# Designing a Minibinder for a Solanaceae RING-Type Domain-Containing Protein

The target was a RING-type domain-containing protein from the Solanaceae.

Target sequence: MDFNFQLLTTVTTTATTIFIICGIKLRWFRPENRLPPPFTVDNDYNGDSFCAVCLNDVIGGENCRKLPKCGHVFHEECVDTWLQCNWTCPLCRRQVTNDLPKRQD

Starting binder sequence: EDDKEEERVRIIDKLIEYAQDLLDNNDDLEEVKERLERIYDKVLEYIKKFKKSKDKVSKELIEKLRKNQKQLVKLLKKVIKKDKQ

Predicted complex (target, then binder):
């Protein structure tokens, strides 16, 4: 009749397993590591770049990525979040690289 | 200047189509909802901005944006309906 002990052990083990799996997935599934490094836009930048993820202009001092095949530019945090779920350009849908990201397949 | 504004509206068209495809594939509904809401807010911003100009290009862009607004309302209603199921 150790229901509370089994429940506590099961809940603790399940939570720990989920956390470990999420951490492993984030480390294994880091598509940004397969891209050119991000760059910081110069403070005197007055260009016309537009992040199609957040729908805001890119301003000086912000960190951005340029996708290698299509050349579209996005805020680093915006596109990196998008790429965790979709290995495609948020604007034109072109596959980001010819190499597929590693998956849990 | 007018080329920049036309490009922004064309981008919005593409993003709405993309969001509709994501919705049809039953992808993450909360992410799709957030994406549609951001697009909707930007459409309202552009309509307000373009109303300040009375030229022919701005009037045509407003007409396109109002069509986009109607489509976004339809898609947002569809997302809410799926979320309740």

All structures and binding effects described here were computed rather than observed in experiments.

## Helix 1 and the target surface from Phe50 to Trp82

Consider first Tyr18Leu, which was predicted to hurt binding. In the parent, the starting design, Tyr18 of binder helix 1 lay against target Trp82, Pro90 and Arg93 and formed a hydrogen bond with Thr88. The variant could not be placed reliably on the target. Leucine has neither a flat ring nor a hydroxyl group, so it probably gave up both the broad packing and the polar anchor.

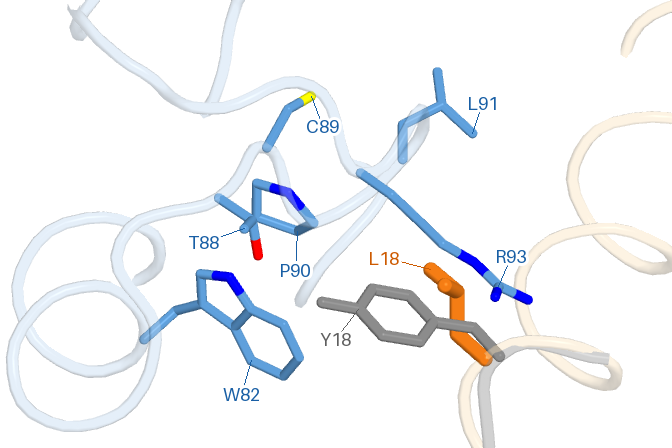
Tyr18Leu is superimposed on the parent's pose near target Trp82, Thr88, Pro90 and Arg93, with the old side chain gray, the new one orange and target residues blue. Only one of the repeated predictions is pictured each time, with dashes for its possible hydrogen bonds; the discussion ignores those that don't recur across predictions.

The modelled interaction also suffered with Arg8Tyr + Glu31Ile + Arg38Ile. Binder Arg8 had packed against target Phe50, hydrogen-bonded to the backbone of Asp48 and formed a salt bridge with Asp57, whereas Glu31 and Arg38 of helix 2 only grazed the target. No dependable pose emerged. Removing a positive charge from an acidic site was a plausible cause, although the three mutations were not separated.

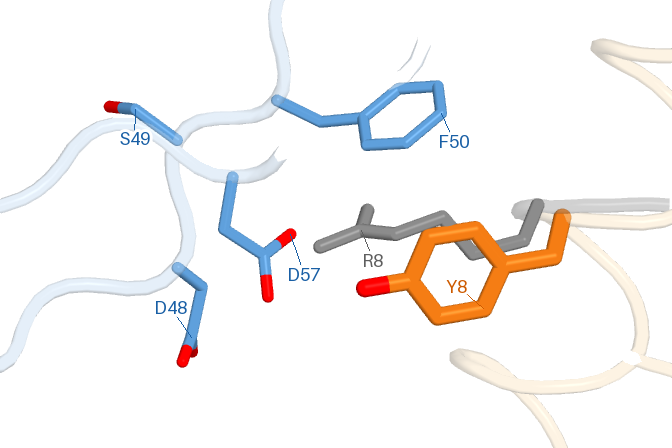
Arg8Tyr is overlaid on the parent's pose beside target Asp48, Phe50 and Asp57.

When the binder took on Leu22Trp, its predicted engagement with the target was impaired. Leu22, in helix 1, had rested against target Trp82, and the variant's binding mode was uncertain. A large, rigid indole may have been hard to accommodate there, a reminder that more hydrophobic surface is useful only where it fits.

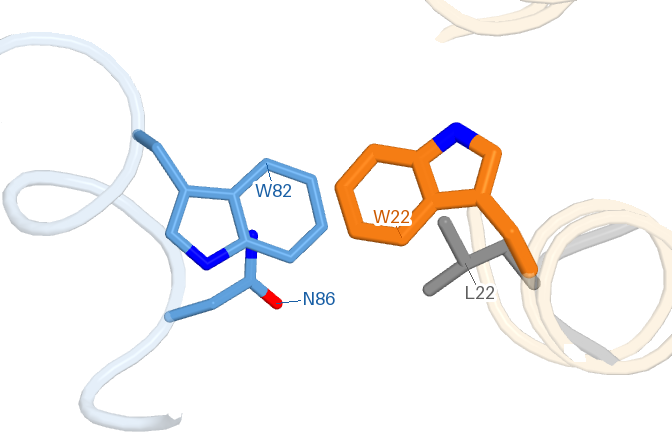
Leu22Trp is laid onto the parent's pose next to target Trp82 and Asn86.

The predicted effect of Ile11Leu + Leu15Ala + Leu22Phe was much weaker binding. These residues formed a hydrophobic stripe along helix 1, with Ile11 against target Phe50 and Leu91, Leu15 against Ala52 and Leu91, and Leu22 against Trp82. The variant had no trustworthy pose. Changing the branching at one position, shortening the next and enlarging the third probably spoiled the fit of the stripe as a whole.

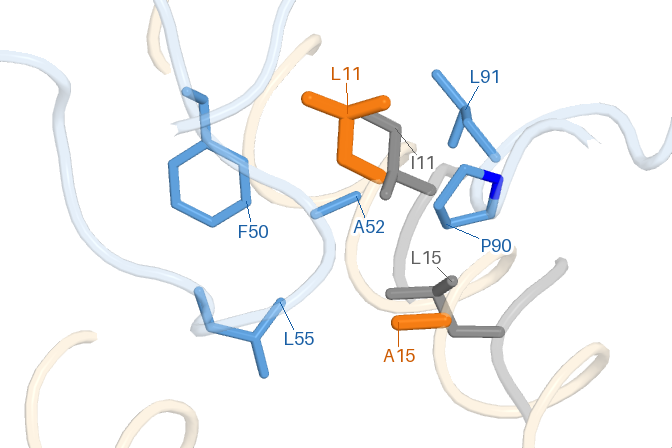
Ile11Leu and Leu15Ala are shown with target Phe50, Ala52, Leu55, Pro90 and Leu91.

## Charged side chains and the edge of the interface

Next came Glu5Asp + Glu17Asp, and predicted affinity improved. Both mutations shortened an acidic side chain in helix 1. Position 5 had no lasting contact with the target, and position 17 merely brushed target Arg93, before and after. Elsewhere, binder Lys4 stopped packing on target Asp48 and gained a salt bridge to Asp57, while binder Lys42 gained a hydrogen bond to Asn56. The mutated residues' own contacts did not explain the gain. This variant became the parent.

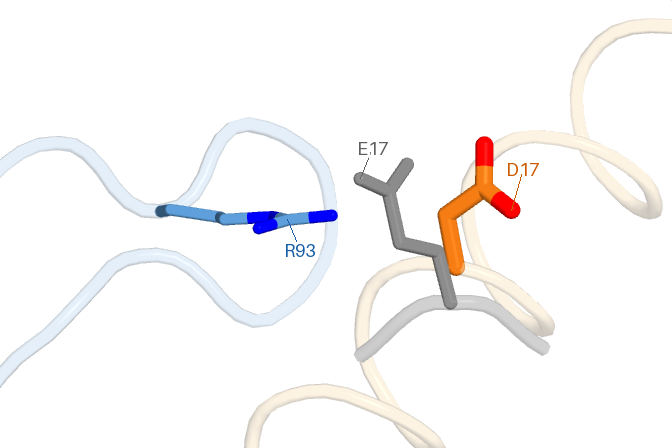
Glu17Asp is shown beside target Arg93.

The pair Arg8Tyr + Arg35Val was predicted to hurt binding severely. It removed binder Arg8 from the acidic site around target Asp48 and Asp57. It also removed Arg35 of helix 2, which had packed on target Trp82 and hydrogen-bonded to the backbone of Pro90. No reliable complex was obtained. Tyrosine lacks the charge and valine the reach of arginine, so either loss could have contributed.

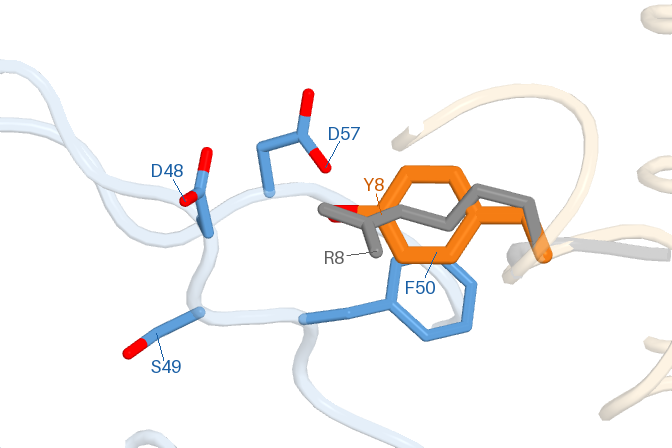
Arg8Tyr is superimposed on the parent's pose near target Asp48, Phe50 and Asp57.

The computed interaction benefited from Glu31Met. In the current parent, Glu31 of helix 2 packed against target Trp82 and Cys85, and the methionine retained the contact with Trp82. The gain therefore seemed to come from the character of the contact: a flexible, nonpolar side chain can lie against an indole without the cost of stripping water from a carboxylate. Met31 was carried forward.

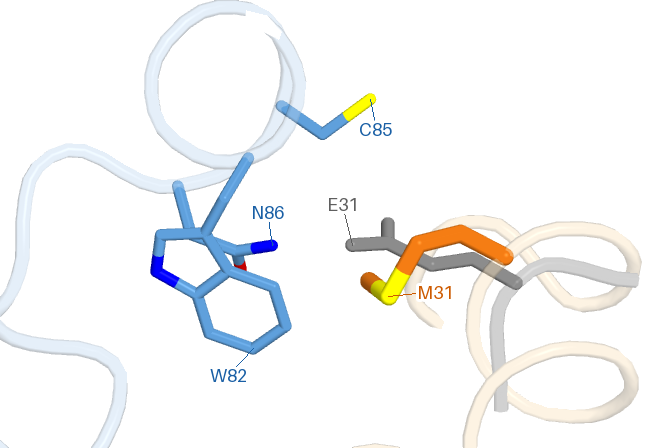
Glu31Met is shown with target Trp82, Cys85 and Asn86.

## Side chains facing target Phe50, Leu91 and Trp82

With Ile11Phe, the binder's expected engagement was greatly impaired. Ile11 had packed against target Phe50 and Leu91, but the phenylalanine variant could not be positioned with confidence. The site apparently suited a compact aliphatic group better than a rigid ring, even though both are hydrophobic.

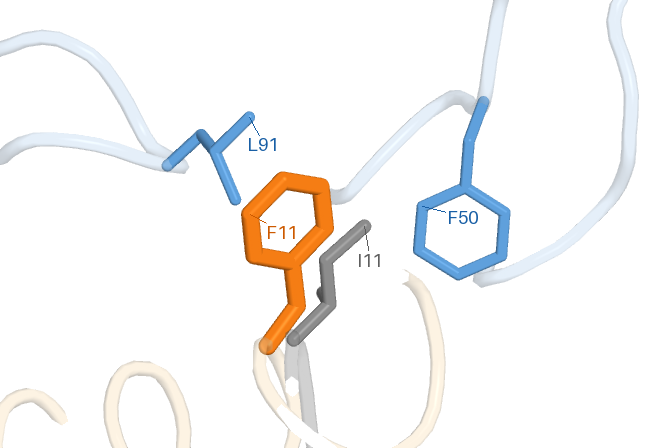
Ile11Phe is shown beside target Phe50 and Leu91.

Binding was predicted to become weaker with Leu22Ile + Arg35Phe. Binder Ile22 packed on target Trp82, which Leu22 now only skimmed. Phe35 also packed on Trp82 but could not reproduce the arginine's hydrogen bond to the backbone of Pro90, and binder Leu15 lost its packing on target Leu91. The added contact at position 22 may not have offset these losses, although neither mutation was tested alone.

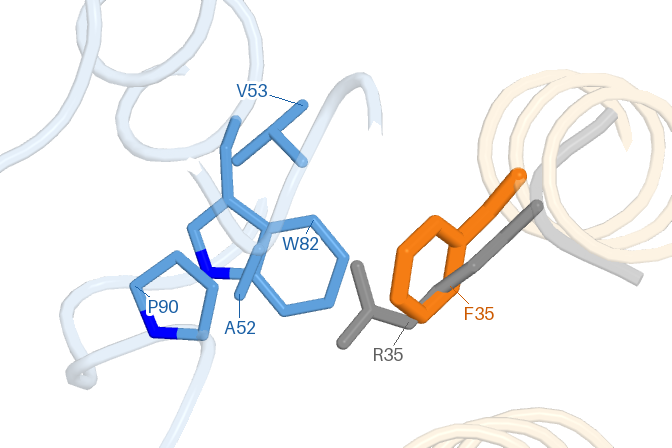
Arg35Phe is shown among target Ala52, Val53, Trp82 and Pro90.

Ile11Lys followed, and modelled affinity worsened. The lysine still packed on target Phe50 and Leu91 and even added a salt bridge to Asp48, so the contacts alone did not account for the result. A thin, flexible, charged chain probably filled this hydrophobic site less well than isoleucine. As with phenylalanine, a departure from the compact aliphatic shape was disfavored.

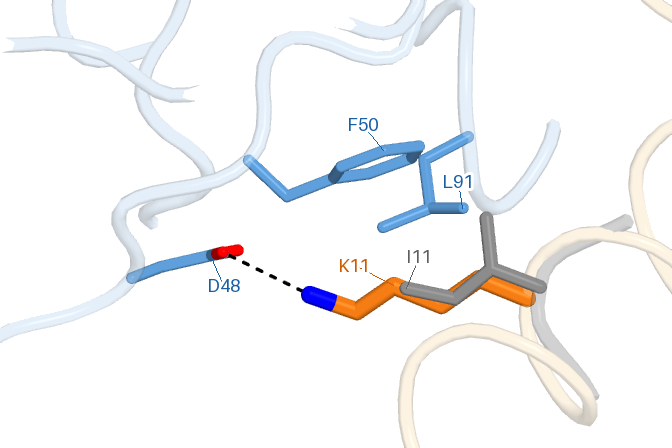
Ile11Lys is shown with target Asp48, Phe50 and Leu91.

## The connecting loop and helix 2

The combination Glu7Arg + Asp28Lys + Ile39Leu was predicted to help binding. In helix 1, Arg7 formed a salt bridge with target Asp48, where the glutamate had made no stable contact. Lys28, in the loop between the helices, packed on target Cys85, which the aspartate had hardly reached. Leu39 of helix 2 preserved the packing on target Leu55. Binder Arg8 also regained its hydrogen bond to the Asp48 backbone, and binder Met31 packed on Asn86. Better charge matching and a longer reach from the loop could both have helped, and all three mutations entered the parent together.

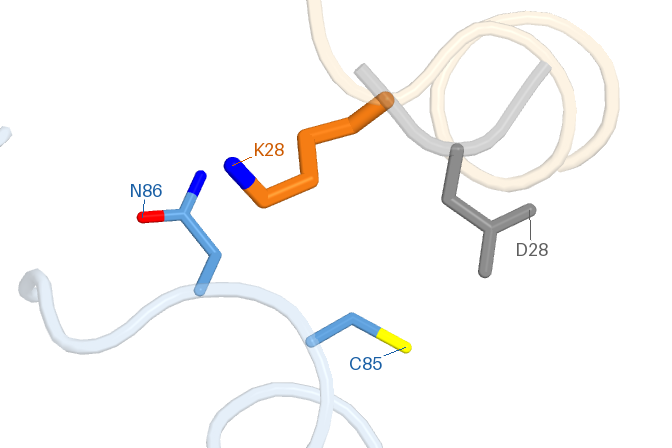
Asp28Lys is shown next to target Cys85 and Asn86.

The predicted interaction was essentially unaffected by Arg35Met + Tyr46Phe + Asp83Leu. Binder Met35 kept the packing on target Trp82 but lost the hydrogen bonds to the backbones of Ala52 and Pro90. Phe46 of helix 2 packed on target Phe50, which the tyrosine had only grazed, while position 83 in helix 3 stayed out of steady contact. Binder Lys14 gained packing on target Leu91 and binder Tyr18 a hydrogen bond to Asn86, but binder Lys4 lost its salt bridge to Asp57 and Arg8 its polar links to Asp48. Gains and losses may have cancelled, which suggested that Arg35 was not indispensable. The parent was retained.

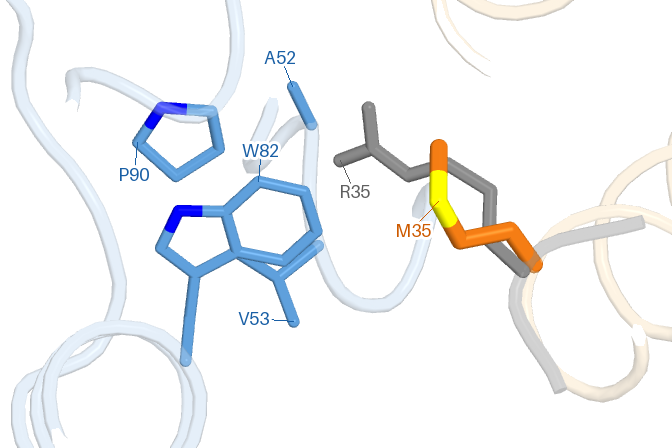
Arg35Met is shown among target Ala52, Val53, Trp82 and Pro90.

## The target surface around Phe50, Leu55 and Leu91

When the binder took on Arg8Lys + Leu15Val, its modelled engagement was enhanced. Binder Lys8 kept the packing on target Phe50 and the salt bridge to Asp57 but relinquished Asp48. Val15 touched the target only lightly, where leucine had packed on Ala52 and Leu91. Its neighbors made new contacts, however, with binder Ile11, Ile12 and Lys14 packing on target Ala52, Leu55 and Leu91, respectively. The smaller side chains may have let helix 1 settle more snugly. This variant became the parent, despite losing the salt bridges from binder Lys4 to target Asp57 and from Arg7 to Asp48, along with the packing of Met31 on Asn86.

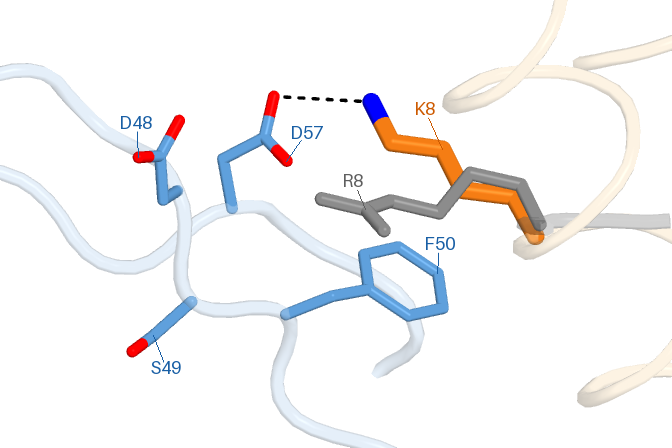
Arg8Lys is shown with target Asp48, Phe50 and Asp57.

The expected effect of Lys8Arg + Arg10Ser + Ser53Glu was weaker binding. The restored Arg8 contacted target Phe50 and Asp57 just as lysine had. Binder positions 10 and 53 made no persistent contact in either design, but binder Tyr46 lost its packing on target Phe50. That loss, or the more negative net charge near an acidic target loop, might have mattered. The decline could not be assigned to Arg8 alone.

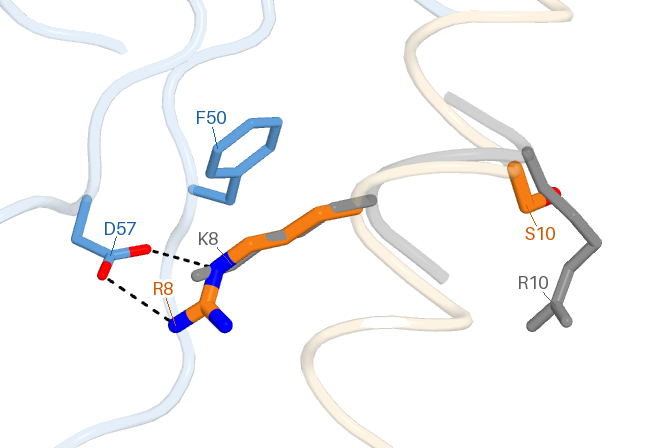
Lys8Arg and Arg10Ser are shown with target Phe50 and Asp57.

Lys14Arg + Leu22Tyr came next, and computed affinity worsened sharply. Binder Arg14 kept the packing on target Leu91 and added a hydrogen bond to its backbone, while Tyr22 hydrogen-bonded to target Asn86. Binder Asp21 also gained packing on target Arg93. Binder Tyr18, however, shifted toward target Leu91, packing on it and bonding to its backbone while losing Trp82, Thr88 and Pro90. The new bonds were probably poor compensation for displacing this tyrosine, though it was unclear which mutation had moved it.

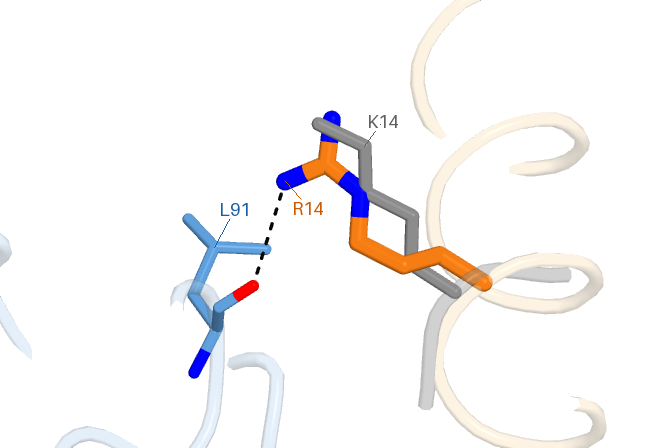
Lys14Arg is shown beside target Leu91.

Turning to Arg38Val + Tyr46Phe, the prediction was little or no change in binding. Neither arginine nor valine at binder position 38 made steady contact with the target. Phe46 still packed on target Phe50 but lacked the hydroxyl that had bonded to the backbone of Leu55, and binder Val15 gained packing on target Leu91. Together with the earlier Phe46 variant, this suggested that the hydroxyl was dispensable. The parent was kept.

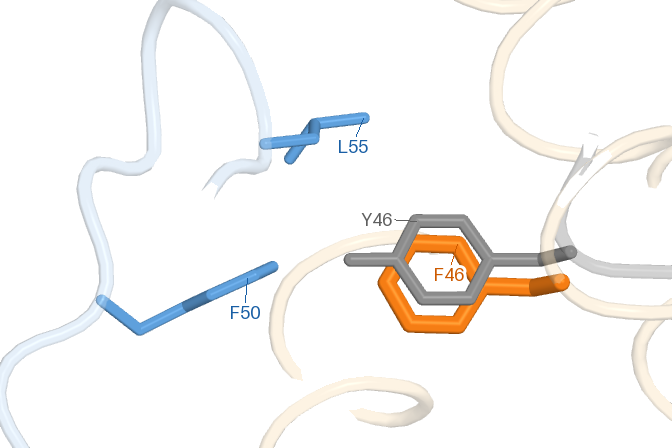
Tyr46Phe is shown with target Phe50 and Leu55.

## The assembled interface

The best design overall was the Arg8Lys + Leu15Val variant, which also inherited Glu5Asp + Glu17Asp, Glu31Met and Glu7Arg + Asp28Lys + Ile39Leu. It was predicted to bind far better than the starting design, and its interface was modelled with confidence.

Final binder sequence: EDDKDERKVRIIDKVIDYAQDLLDNNDKLEMVKERLERLYDKVLEYIKKFKKSKDKVSKELIEKLRKNQKQLVKLLKKVIKKDKQ

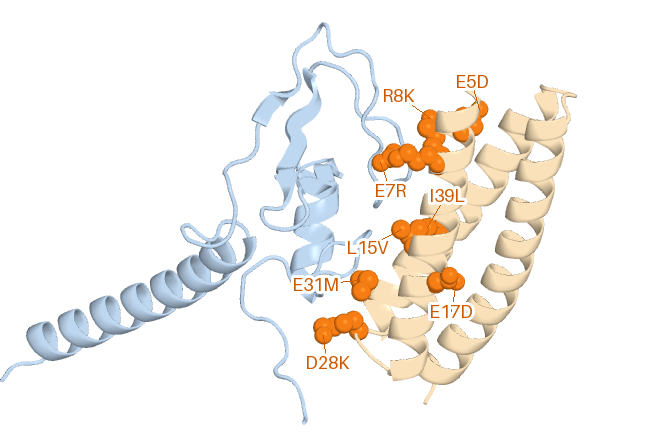
The final complex is shown with the target pale blue, the binder pale orange and the side chains that differ from the starting design as orange spheres.

The predictions favored a binder that covered the target's hydrophobic surface with closely fitting side chains. Binder position 11 called for isoleucine against target Phe50, Ala52 and Leu91, and position 18 for tyrosine against Trp82, Pro90 and Arg93, with a hydrogen bond to Thr88. Methionine at binder position 31 suited target Trp82 and Cys85. Binder Ile12, Leu39 and Lys42 covered target Leu55, while either tyrosine or phenylalanine at position 46 could meet Phe50.

Around this core, the models favored complementary charges, with binder Lys4 and Lys8 facing target Asp48 and Asp57, and binder Asp21 facing Arg93. Binder Lys28 and Arg35 supplied hydrogen bonds to the target backbone, the former at Cys85 and the latter at Ala52 and Val53, although methionine at position 35 was tolerated in one combination.

The predictions argued against phenylalanine or lysine at binder position 11, against replacing or displacing Tyr18, and against tryptophan at position 22. Other aromatic residues at 22 and tyrosine at 8 also fared poorly, though only in combinations. An added salt bridge or hydrogen bond was not favored when it appeared to come at the expense of the central packing.